Biochemist: What catches my eye on this target is a phenylalanine exposed on a helix, surrounded by charged and polar neighbours. The target is an aldolase from Alphaproteobacteria, perhaps only one domain of it, and the binder is a nanobody. Here are both chains, each numbered straight through from its first residue.

Target, aldolase: MADTFKEKGKGEEQKYNLSQELLFKANSRRNKLLGLWLSEQHFGLQGAAAQEYANELVMIDLDAPGIENVIEKIMLDVEKRACKLSEQLLREKIAELQKVAENQVKNEE

Starting nanobody: EVQLVESGGGLVQAGGSLRLSCVASGITIENYIMAWYRQPPGNERDWVATIFKTTILYADSVKGRFTVSRDNAKNTLYLQMNSLEPEDTATYYCWDQKNKIWGQGTLVTVSS

Predicted complex (target, then binder):
Amino acid sequence: MADTFKEKGKGEEQKYNLSQELLFKANSRRNKLLGLWLSEQHFGLQGAAAQEYANELVMIDLDAPGIENVIEKIMLDVEKRACKLSEQLLREKIAELQKVAENQVKNEE
Amino acid sequence: EVQLVESGGGLVQAGGSLRLSCVASGITIENYIMAWYRQPPGNERDWVATIFKTTILYADSVKGRFTVSRDNAKNTLYLQMNSLEPEDTATYYCWDQKNKIWGQGTLVTVSS
């Protein structure tokens, strides 16, 4: 029936939109967590300074698609601050925090 | 052509409130990542808030004081600003992430 096909298409569109919004939430949460972790563990930033750094990472991902822009920003900051954080360790932490962020946003549904 | 027009700025006393509007044309803002930014006098633009679908993200400095909303029928984005402080003095801009379009801005001055 034509109405049945419309209902299926409508349901899939809503599912796609919800998944898209959940990924938006999760990616932003991950970048916030990452910025706070970097501040505490590597950059010696606390309080307002830590929050500002974390917000910068969130904003970079909001402006441009993909994690590579965020990684590029962080690796420049690591170099500027002479920190001992390899890109490999950074990518491992990002993957860990992605799982954390996804679980947090799913549990808020 | 995509256009964003901000309005509602003005002079307000500390502790006061203002509501800013951003009227969009050429896009349906409900389907786009839209944001508010502000540029304090003599400083860089600072992120204020972003909205996508039903999700709204706020900068920590404005969380709890500012509220973003959207009227889809009027294709208008709002920024309700409460408990204003002198530090909130800035030109406020609406931003369309996809098309990289800024509005012309609306000046908010908060006096002590």

Structural biologist: That phenylalanine is the target's F24. In the starting model, the binder's I33 in CDR1 and F52, T55 and L57 in CDR2 all pack against it. Around it, the binder's T54 and T55 hydrogen-bond to target E21, D60 forms a salt bridge with target K32, and W47 and T50 lean on target L62. From CDR3, Q97 and K100 hydrogen-bond to the backbone of target D63. The structures and the binding effects we discuss are all calculated; none has been measured.

Biochemist: Take T55->E in CDR2 with K100->F in CDR3. T55 hydrogen-bonds to target E21 through backbone and side chain and packs on E21, F24 and K25; K100 holds the D63 backbone. Does this pair improve predicted complementarity with the target?

Structural biologist: No, predicted binding worsens by a large margin, and the baseline stays as it is. The model finds no reliable placement for the variant, so its new contacts are unknown. E55 would put a negative charge near the target's negative E21, a likely problem, but the two mutations can't be separated.

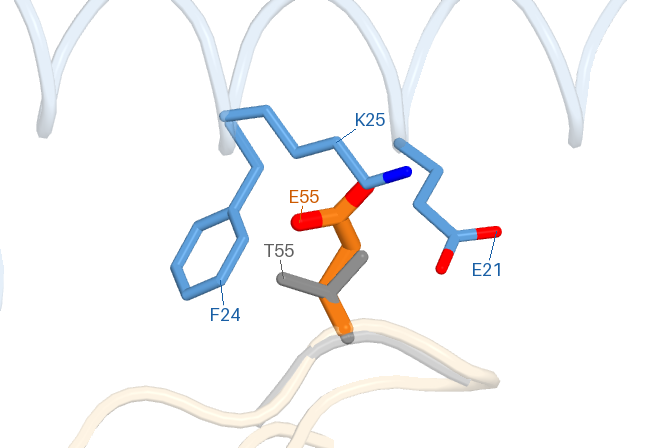
T55->E laid onto the earlier design's pose, with the old side chain in gray, the new one in orange and target residues E21, F24 and K25 in blue. Each close-up shows one of several predicted models, with close polar atoms joined by dashes; the text goes by what most predictions agree on, which may be fewer bonds.

Biochemist: Next, I33->V in CDR1 and L57->I in CDR2. I33 packs on target F24, and L57 on F24 and L62. Could these mutations cost the binder some of its predicted grip?

Structural biologist: No, the predicted grip tightens, and both mutations carry forward into the new baseline. V33 and I57 both still pack on F24, though I57 gives up L62. All four side chains are nonpolar, and the contacts don't explain the gain or say which mutation earns it.

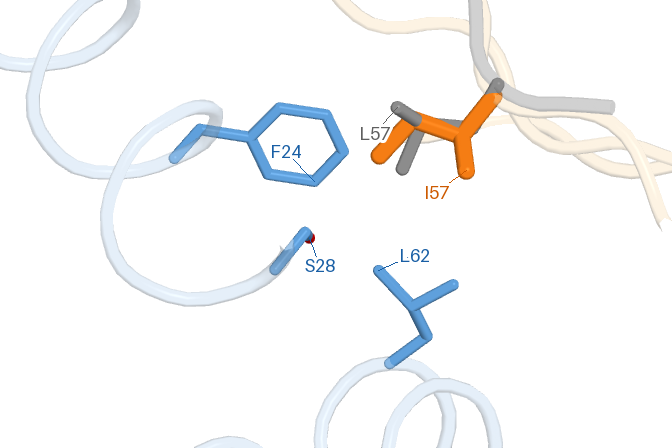
L57->I in close-up, with target residues F24, S28 and L62.

Biochemist: Now T54->Y alone, in CDR2. T54 hydrogen-bonds to target E21 through both its backbone and its side chain. Would this variant be a stronger or a weaker candidate?

Structural biologist: Weaker, by prediction, so the baseline stands. Y54 keeps the backbone hydrogen bond to E21 but loses the side-chain one. The bulk of the tyrosine ring may also sit poorly here.

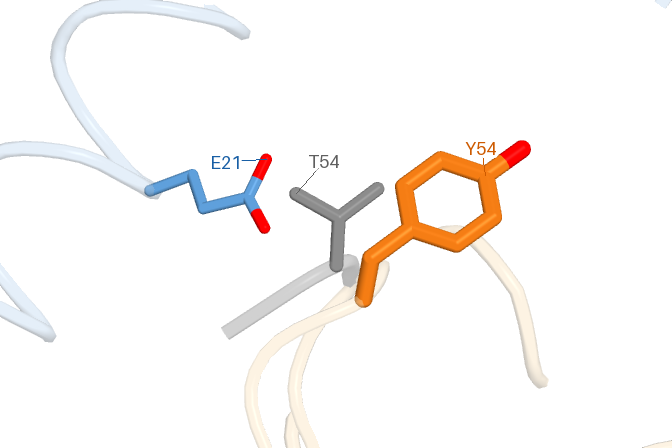
T54->Y in close-up, with target residue E21.

Biochemist: Then T50->G and I57->N, both in CDR2. T50 packs on target L62 and I57 on target F24. Does this variant improve predicted complementarity?

Structural biologist: No, predicted binding worsens greatly, and neither mutation is kept. The modelled pose isn't dependable enough to read contacts from. Glycine has no side chain to cover L62, and asparagine is polar where I57 meets an aromatic ring; either could hurt, and the pair doesn't tell us which does.

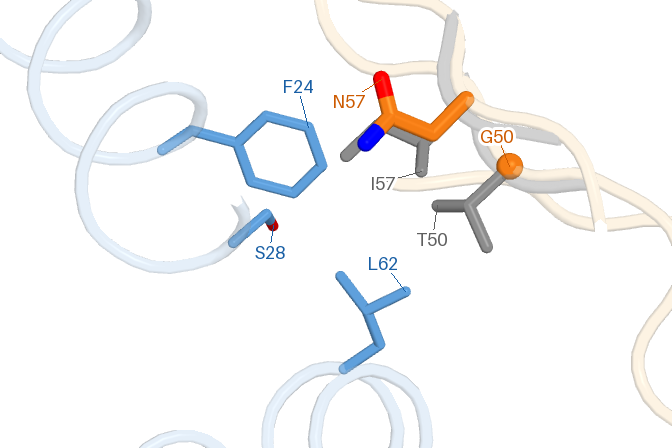
T50->G and I57->N laid onto the earlier design's pose, with target residues F24, S28 and L62.

Biochemist: What about F52->Q with A59->Q, again in CDR2? F52 packs on target Q20, E21 and F24, while A59 has no steady contact with the target. Could the predicted grip loosen?

Structural biologist: Yes, it loosens severely, and the baseline remains. No trustworthy pose emerges. Trading an aromatic side chain for a polar one beside F24 is a plausible cause, although A59->Q came along too.

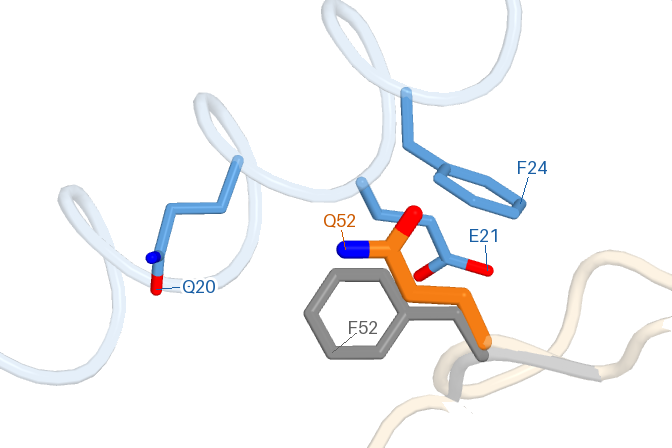
F52->Q laid onto the earlier design's pose, with target residues Q20, E21 and F24.

Biochemist: Back to position 50, now with T50->A alone. T50 packs on target L62. Is this variant a stronger or a weaker candidate?

Structural biologist: Much stronger, the prediction says, and A50 joins the baseline. It still packs on L62. Elsewhere, the binder's Y37 now packs on target M59, W47 on V58 and I57 on S28. Removing a polar hydroxyl beside a greasy leucine probably helps, and since this mutation is alone, the gain belongs to it.

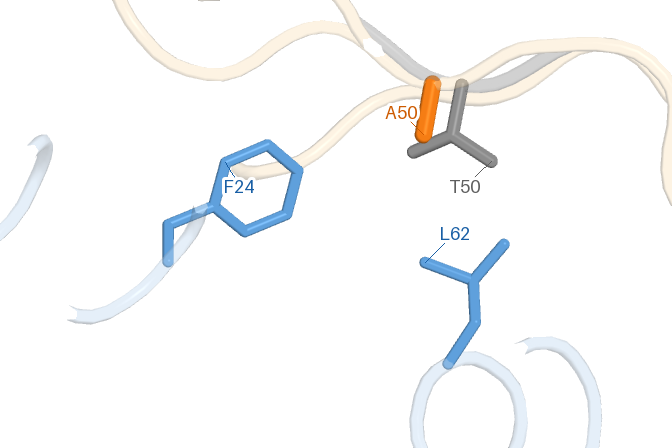
T50->A in close-up, with target residues F24 and L62.

Biochemist: Next, F52->S and I57->P in CDR2. F52 packs on target Q20, E21 and F24; I57 packs on F24 and S28. Does the pair improve predicted complementarity?

Structural biologist: No, predicted binding becomes far worse, and the baseline is unchanged. The new contacts can't be read with confidence. Serine is small and polar, so it probably can't replace phenylalanine's cover over F24, but the proline may share the blame.

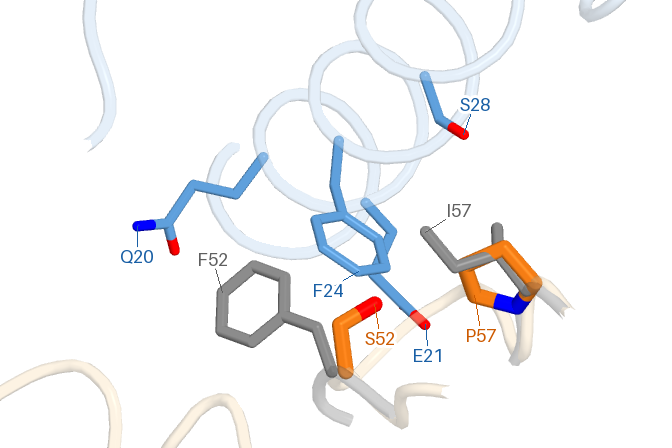
F52->S and I57->P laid onto the earlier design's pose, with target residues Q20, E21, F24 and S28.

Biochemist: Consider K53->L in CDR2 with Q97->F in CDR3. K53 packs on target N17 and E21. Q97 hydrogen-bonds to the backbone of target L62 and packs on P65. Could this cost the binder predicted grip?

Structural biologist: Yes, a great deal, and both mutations are dropped. The model gives neither new side chain a reliable position. Phenylalanine's side chain can't make the hydrogen bond that Q97 makes, which may matter, but leucine also removes a positive charge near E21, and the two effects are tangled together.

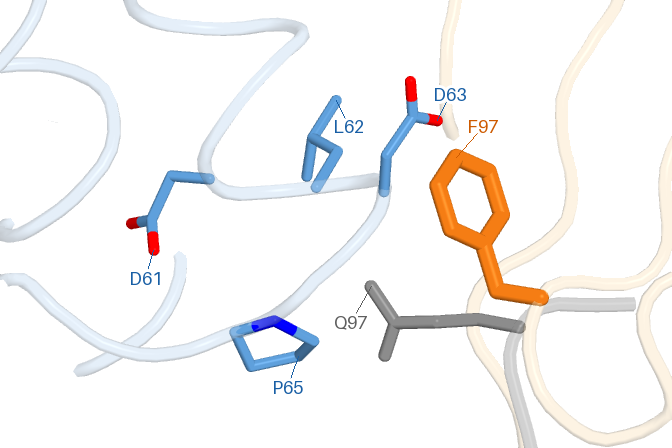
Q97->F in close-up, with target residues D61, L62, D63 and P65.

Biochemist: Now V33->I in CDR1 plus Q97->R in CDR3. V33 packs on target F24, and Q97 has the L62 backbone and P65. Stronger or weaker?

Structural biologist: Far weaker, as predicted, so V33 and Q97 stay in the baseline. Yet I33 still packs on F24, and R97 hydrogen-bonds to the backbone of target D61, L62 and A64 while packing on L62 and A64. On paper that is more contact, so the contacts don't explain the drop.

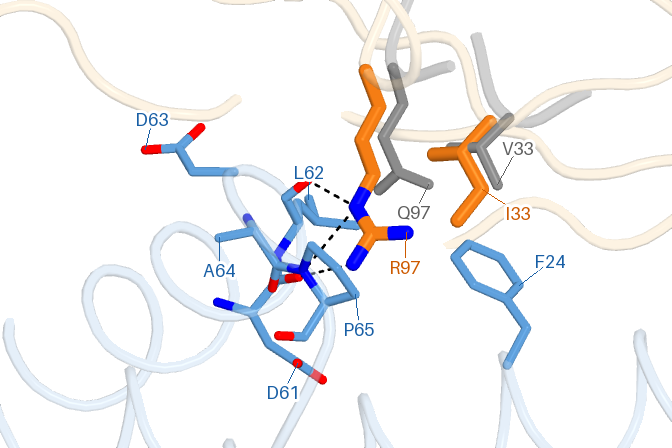
V33->I and Q97->R in close-up, with target residues F24, D61, L62, D63, A64 and P65.

Biochemist: Try F52->Y and T54->V in CDR2. F52 packs on target Q20, E21 and F24; T54 has its backbone and side-chain hydrogen bonds to E21. Does this improve predicted complementarity?

Structural biologist: No, predicted binding is far worse, and the baseline holds. Y52 still packs on all three residues, and V54 keeps the backbone hydrogen bond, losing only the side-chain one. That seems a small change for so large a drop, so the cause remains unclear.

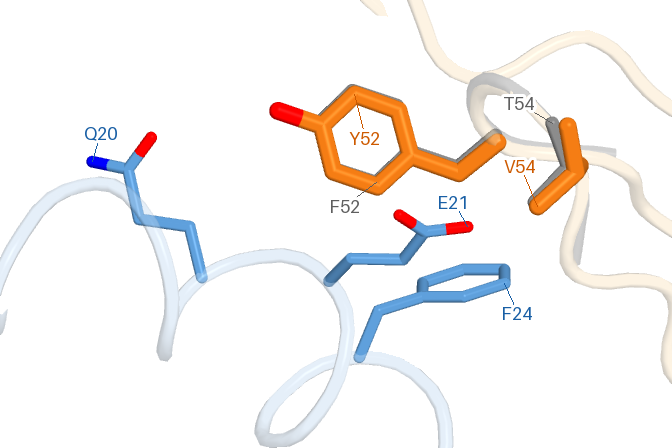
F52->Y and T54->V in close-up, with target residues Q20, E21 and F24.

Biochemist: Then A35->I in CDR1 with F52->G in CDR2. A35 has no steady contact with the target, while F52 packs on Q20, E21 and F24. Could the predicted grip suffer?

Structural biologist: Yes, heavily, and neither mutation carries forward. The variant's pose is too uncertain to interpret. Glycine leaves no side chain to cover F24, a likely loss, though A35->I could also contribute.

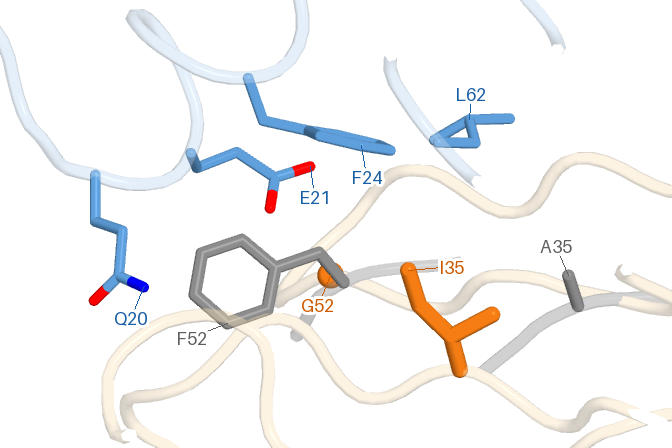
A35->I and F52->G in close-up, with target residues Q20, E21, F24 and L62.

Biochemist: Another CDR2 pair is F52->I with T54->R. The old residues are the same: F52 on target Q20, E21 and F24, and T54 hydrogen-bonded to E21. Is the variant a stronger or a weaker candidate?

Structural biologist: Much weaker, by prediction, and the baseline doesn't move. I52 still packs on Q20, E21 and F24. R54 keeps the backbone hydrogen bond and adds a salt bridge with E21. Even that attraction between opposite charges doesn't rescue the variant; losing the aromatic ring at 52 may outweigh it.

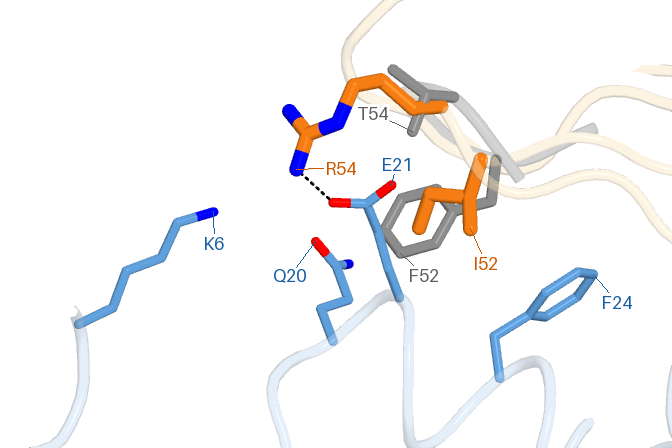
F52->I and T54->R in close-up, with target residues K6, Q20, E21 and F24.

Biochemist: F52->P and I57->N come together next. F52 packs on target Q20, E21 and F24, and I57 on F24 and S28. Does predicted complementarity improve?

Structural biologist: No, the model expects much worse binding, so F52 and I57 remain. It offers no dependable contacts for the new residues. Proline lacks an aromatic ring and asparagine is polar, so the cover over F24 probably suffers, but the shares can't be assigned.

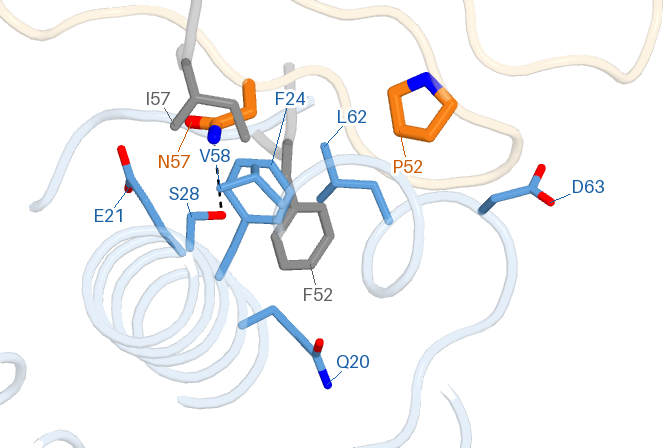
F52->P and I57->N in close-up, with target residues Q20, E21, F24, S28, V58, L62 and D63.

Biochemist: Now A59->L in CDR2 with K100->R in CDR3. A59 only grazes target N55, and K100 hydrogen-bonds to the D63 backbone. Could this pair loosen the predicted grip?

Structural biologist: No, the predicted grip tightens, and L59 and R100 both enter the baseline. L59 packs on N55, while R100 loses K100's hydrogen bond and has no steady contact. The binder's W95 gains a hydrogen bond to the backbone of target L62. Leucine's larger side chain may account for the added contact at N55, but the overall gain belongs to the pair.

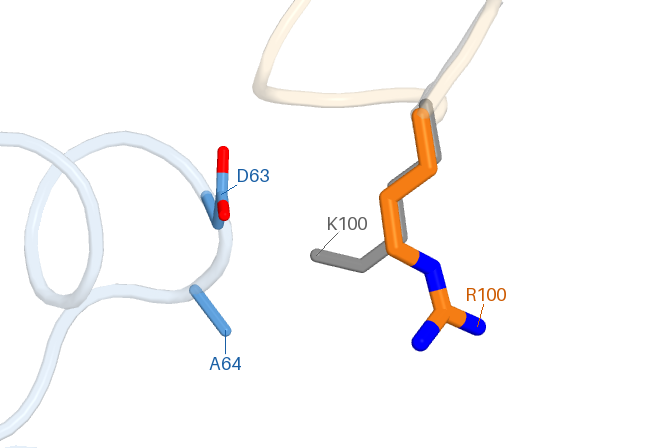
K100->R in close-up, with target residues D63 and A64.

Biochemist: Position 57 again, this time with I57->Y alone. I57 packs on target F24 and S28. Stronger or weaker?

Structural biologist: Far weaker, the prediction says, and I57 stays. Y57 still packs on F24 and S28, and the binder's D60 gains a hydrogen bond to target N55. But Y37 loses its hydrogen bond to D63, and W47 loses both its hydrogen bond to the N55 backbone and its packing on V58. The bulkier tyrosine may disturb those neighbours.

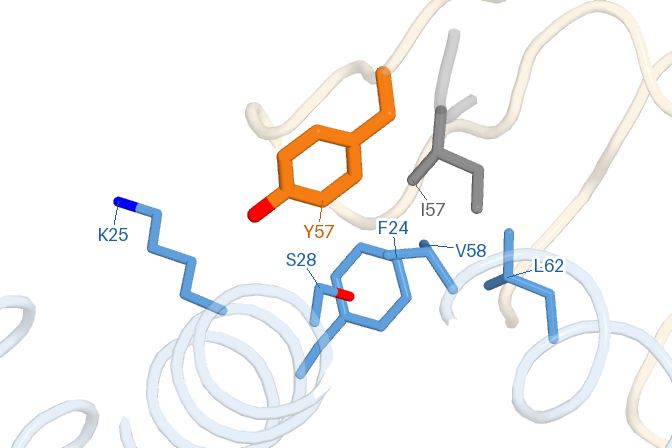
I57->Y in close-up, with target residues F24, K25, S28, V58 and L62.

Biochemist: Q97->R gets a turn by itself. Q97 hydrogen-bonds to the backbone of target L62 and packs on P65. Does the mutation improve predicted complementarity?

Structural biologist: No, predicted binding worsens greatly, and the baseline keeps Q97. R97 still packs on P65 but loses the hydrogen bond to L62. The binder's W95 loses its own bond to the L62 backbone, and T55 loses a hydrogen bond to E21. In return, Y37 packs on L62 and R100 hydrogen-bonds to the D63 backbone. Arginine's size and charge probably upset a spot that suits a neutral polar side chain.

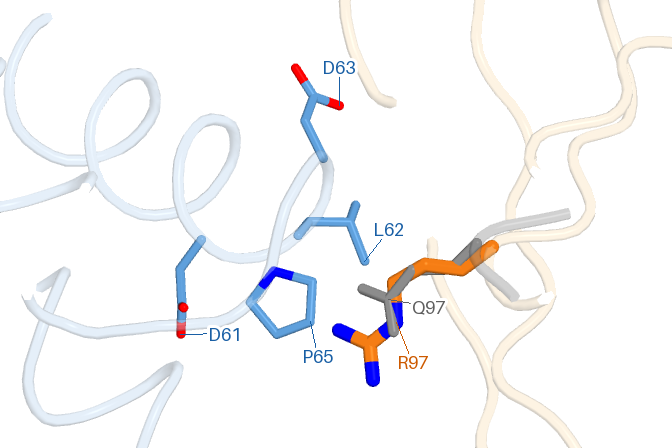
Q97->R in close-up, with target residues D61, L62, D63 and P65.

Biochemist: Next, A50->L and K53->V in CDR2. A50 packs on target L62 and K53 on target E21. Could they cost predicted grip?

Structural biologist: Yes, a large amount, and the baseline stands. L50 packs on M59 as well as L62, and V53 still packs on E21. However, W47 loses L62, I57 loses S28 and L59 loses N55. Leucine's extra bulk may crowd these neighbours, but valine also gives up lysine's positive charge, so the cause stays shared.

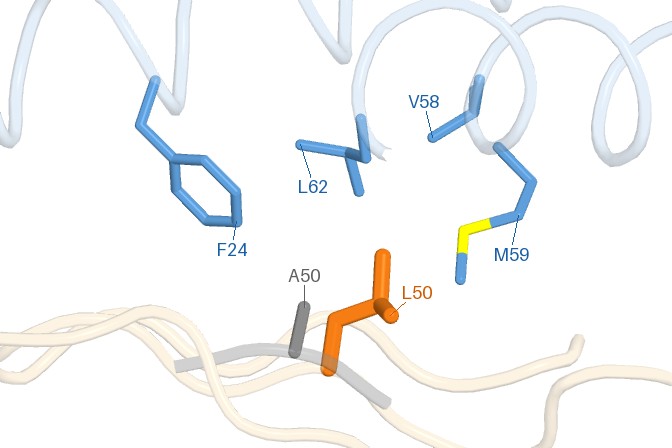
A50->L in close-up, with target residues F24, V58, M59 and L62.

Biochemist: Back to T54, with T54->N alone. T54 hydrogen-bonds to target E21 through backbone and side chain. Is the variant stronger or weaker?

Structural biologist: Neither; it's predicted to be about equivalent, so T54 remains in the baseline. N54 keeps the backbone hydrogen bond and loses the side-chain one. That side-chain bond therefore seems to add little.

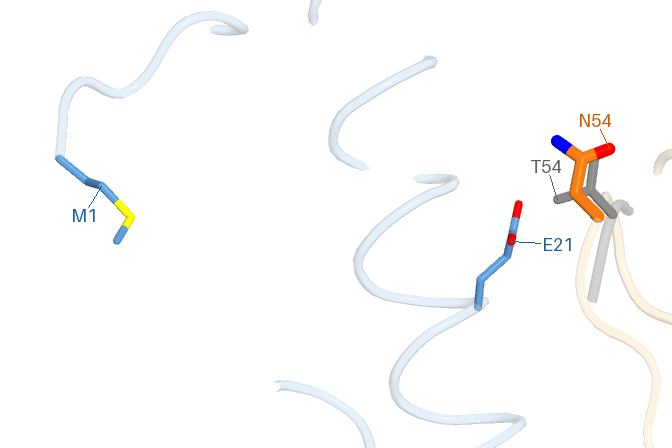
T54->N in close-up, with target residues M1 and E21.

Biochemist: And T54->H alone, starting from those same two kinds of hydrogen bond to target E21. Does predicted complementarity improve?

Structural biologist: No, predicted binding is about the same, and the baseline keeps T54. H54 also retains only the backbone hydrogen bond, which fits the idea that the backbone does the important work here.

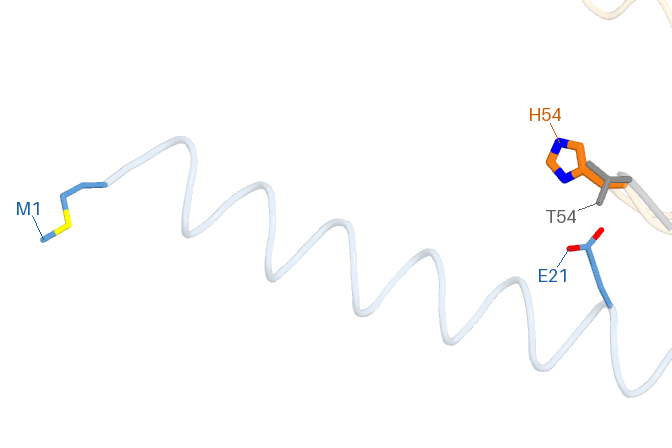
T54->H in close-up, with target residues M1 and E21.

Biochemist: So which design finishes as the overall best?

Structural biologist: The baseline carrying I33->V, T50->A, L57->I, A59->L and K100->R. It's predicted to bind far better than the starting nanobody, with a confident modelled interface.

Final nanobody: EVQLVESGGGLVQAGGSLRLSCVASGITIENYVMAWYRQPPGNERDWVAAIFKTTIIYLDSVKGRFTVSRDNAKNTLYLQMNSLEPEDTATYYCWDQKNRIWGQGTLVTVSS

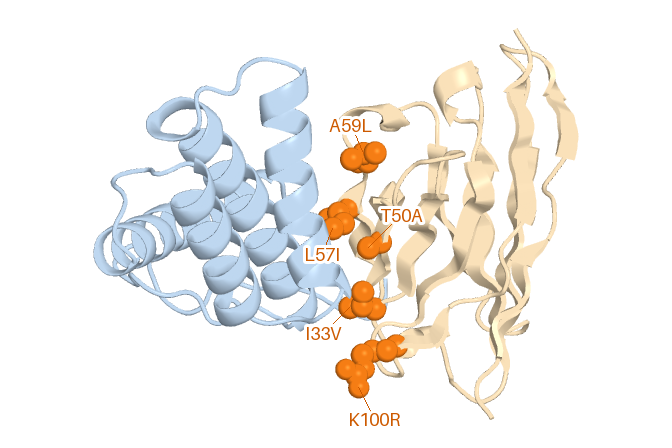
The whole final complex, with the target in pale blue, the binder in pale orange and the side chains that differ from the start as orange spheres.

Biochemist: What does this target want from a binder?

Structural biologist: The predictions favor a nonpolar CDR2 surface over target F24, edged by polar contacts. At 52 they favor phenylalanine: every replacement tried falls far behind, even tyrosine and isoleucine, though each came with a second mutation. At 57 they favor isoleucine. Tyrosine fails there by itself, while asparagine and proline fail only in pairs.

Biochemist: And beside target L62?

Structural biologist: A small nonpolar side chain at 50. Alanine is the clearest single gain; glycine and leucine do badly, but in company. At 59, leucine reaches target N55, with its benefit shared with R100. Valine at 33 is likewise supported only as part of a pair.

Biochemist: Which polar positions matter?

Structural biologist: Near target E21, keep T55 and K53, and avoid adding negative charge, though the evidence at both positions comes from pairs. Position 54 is more forgiving: threonine, asparagine and histidine look equivalent, while tyrosine is worse. At 97, keep glutamine, since arginine alone is costly. W47, Y37, D60 and W95 also make contacts in the final model, but no mutation tests them, so their importance is still an open question.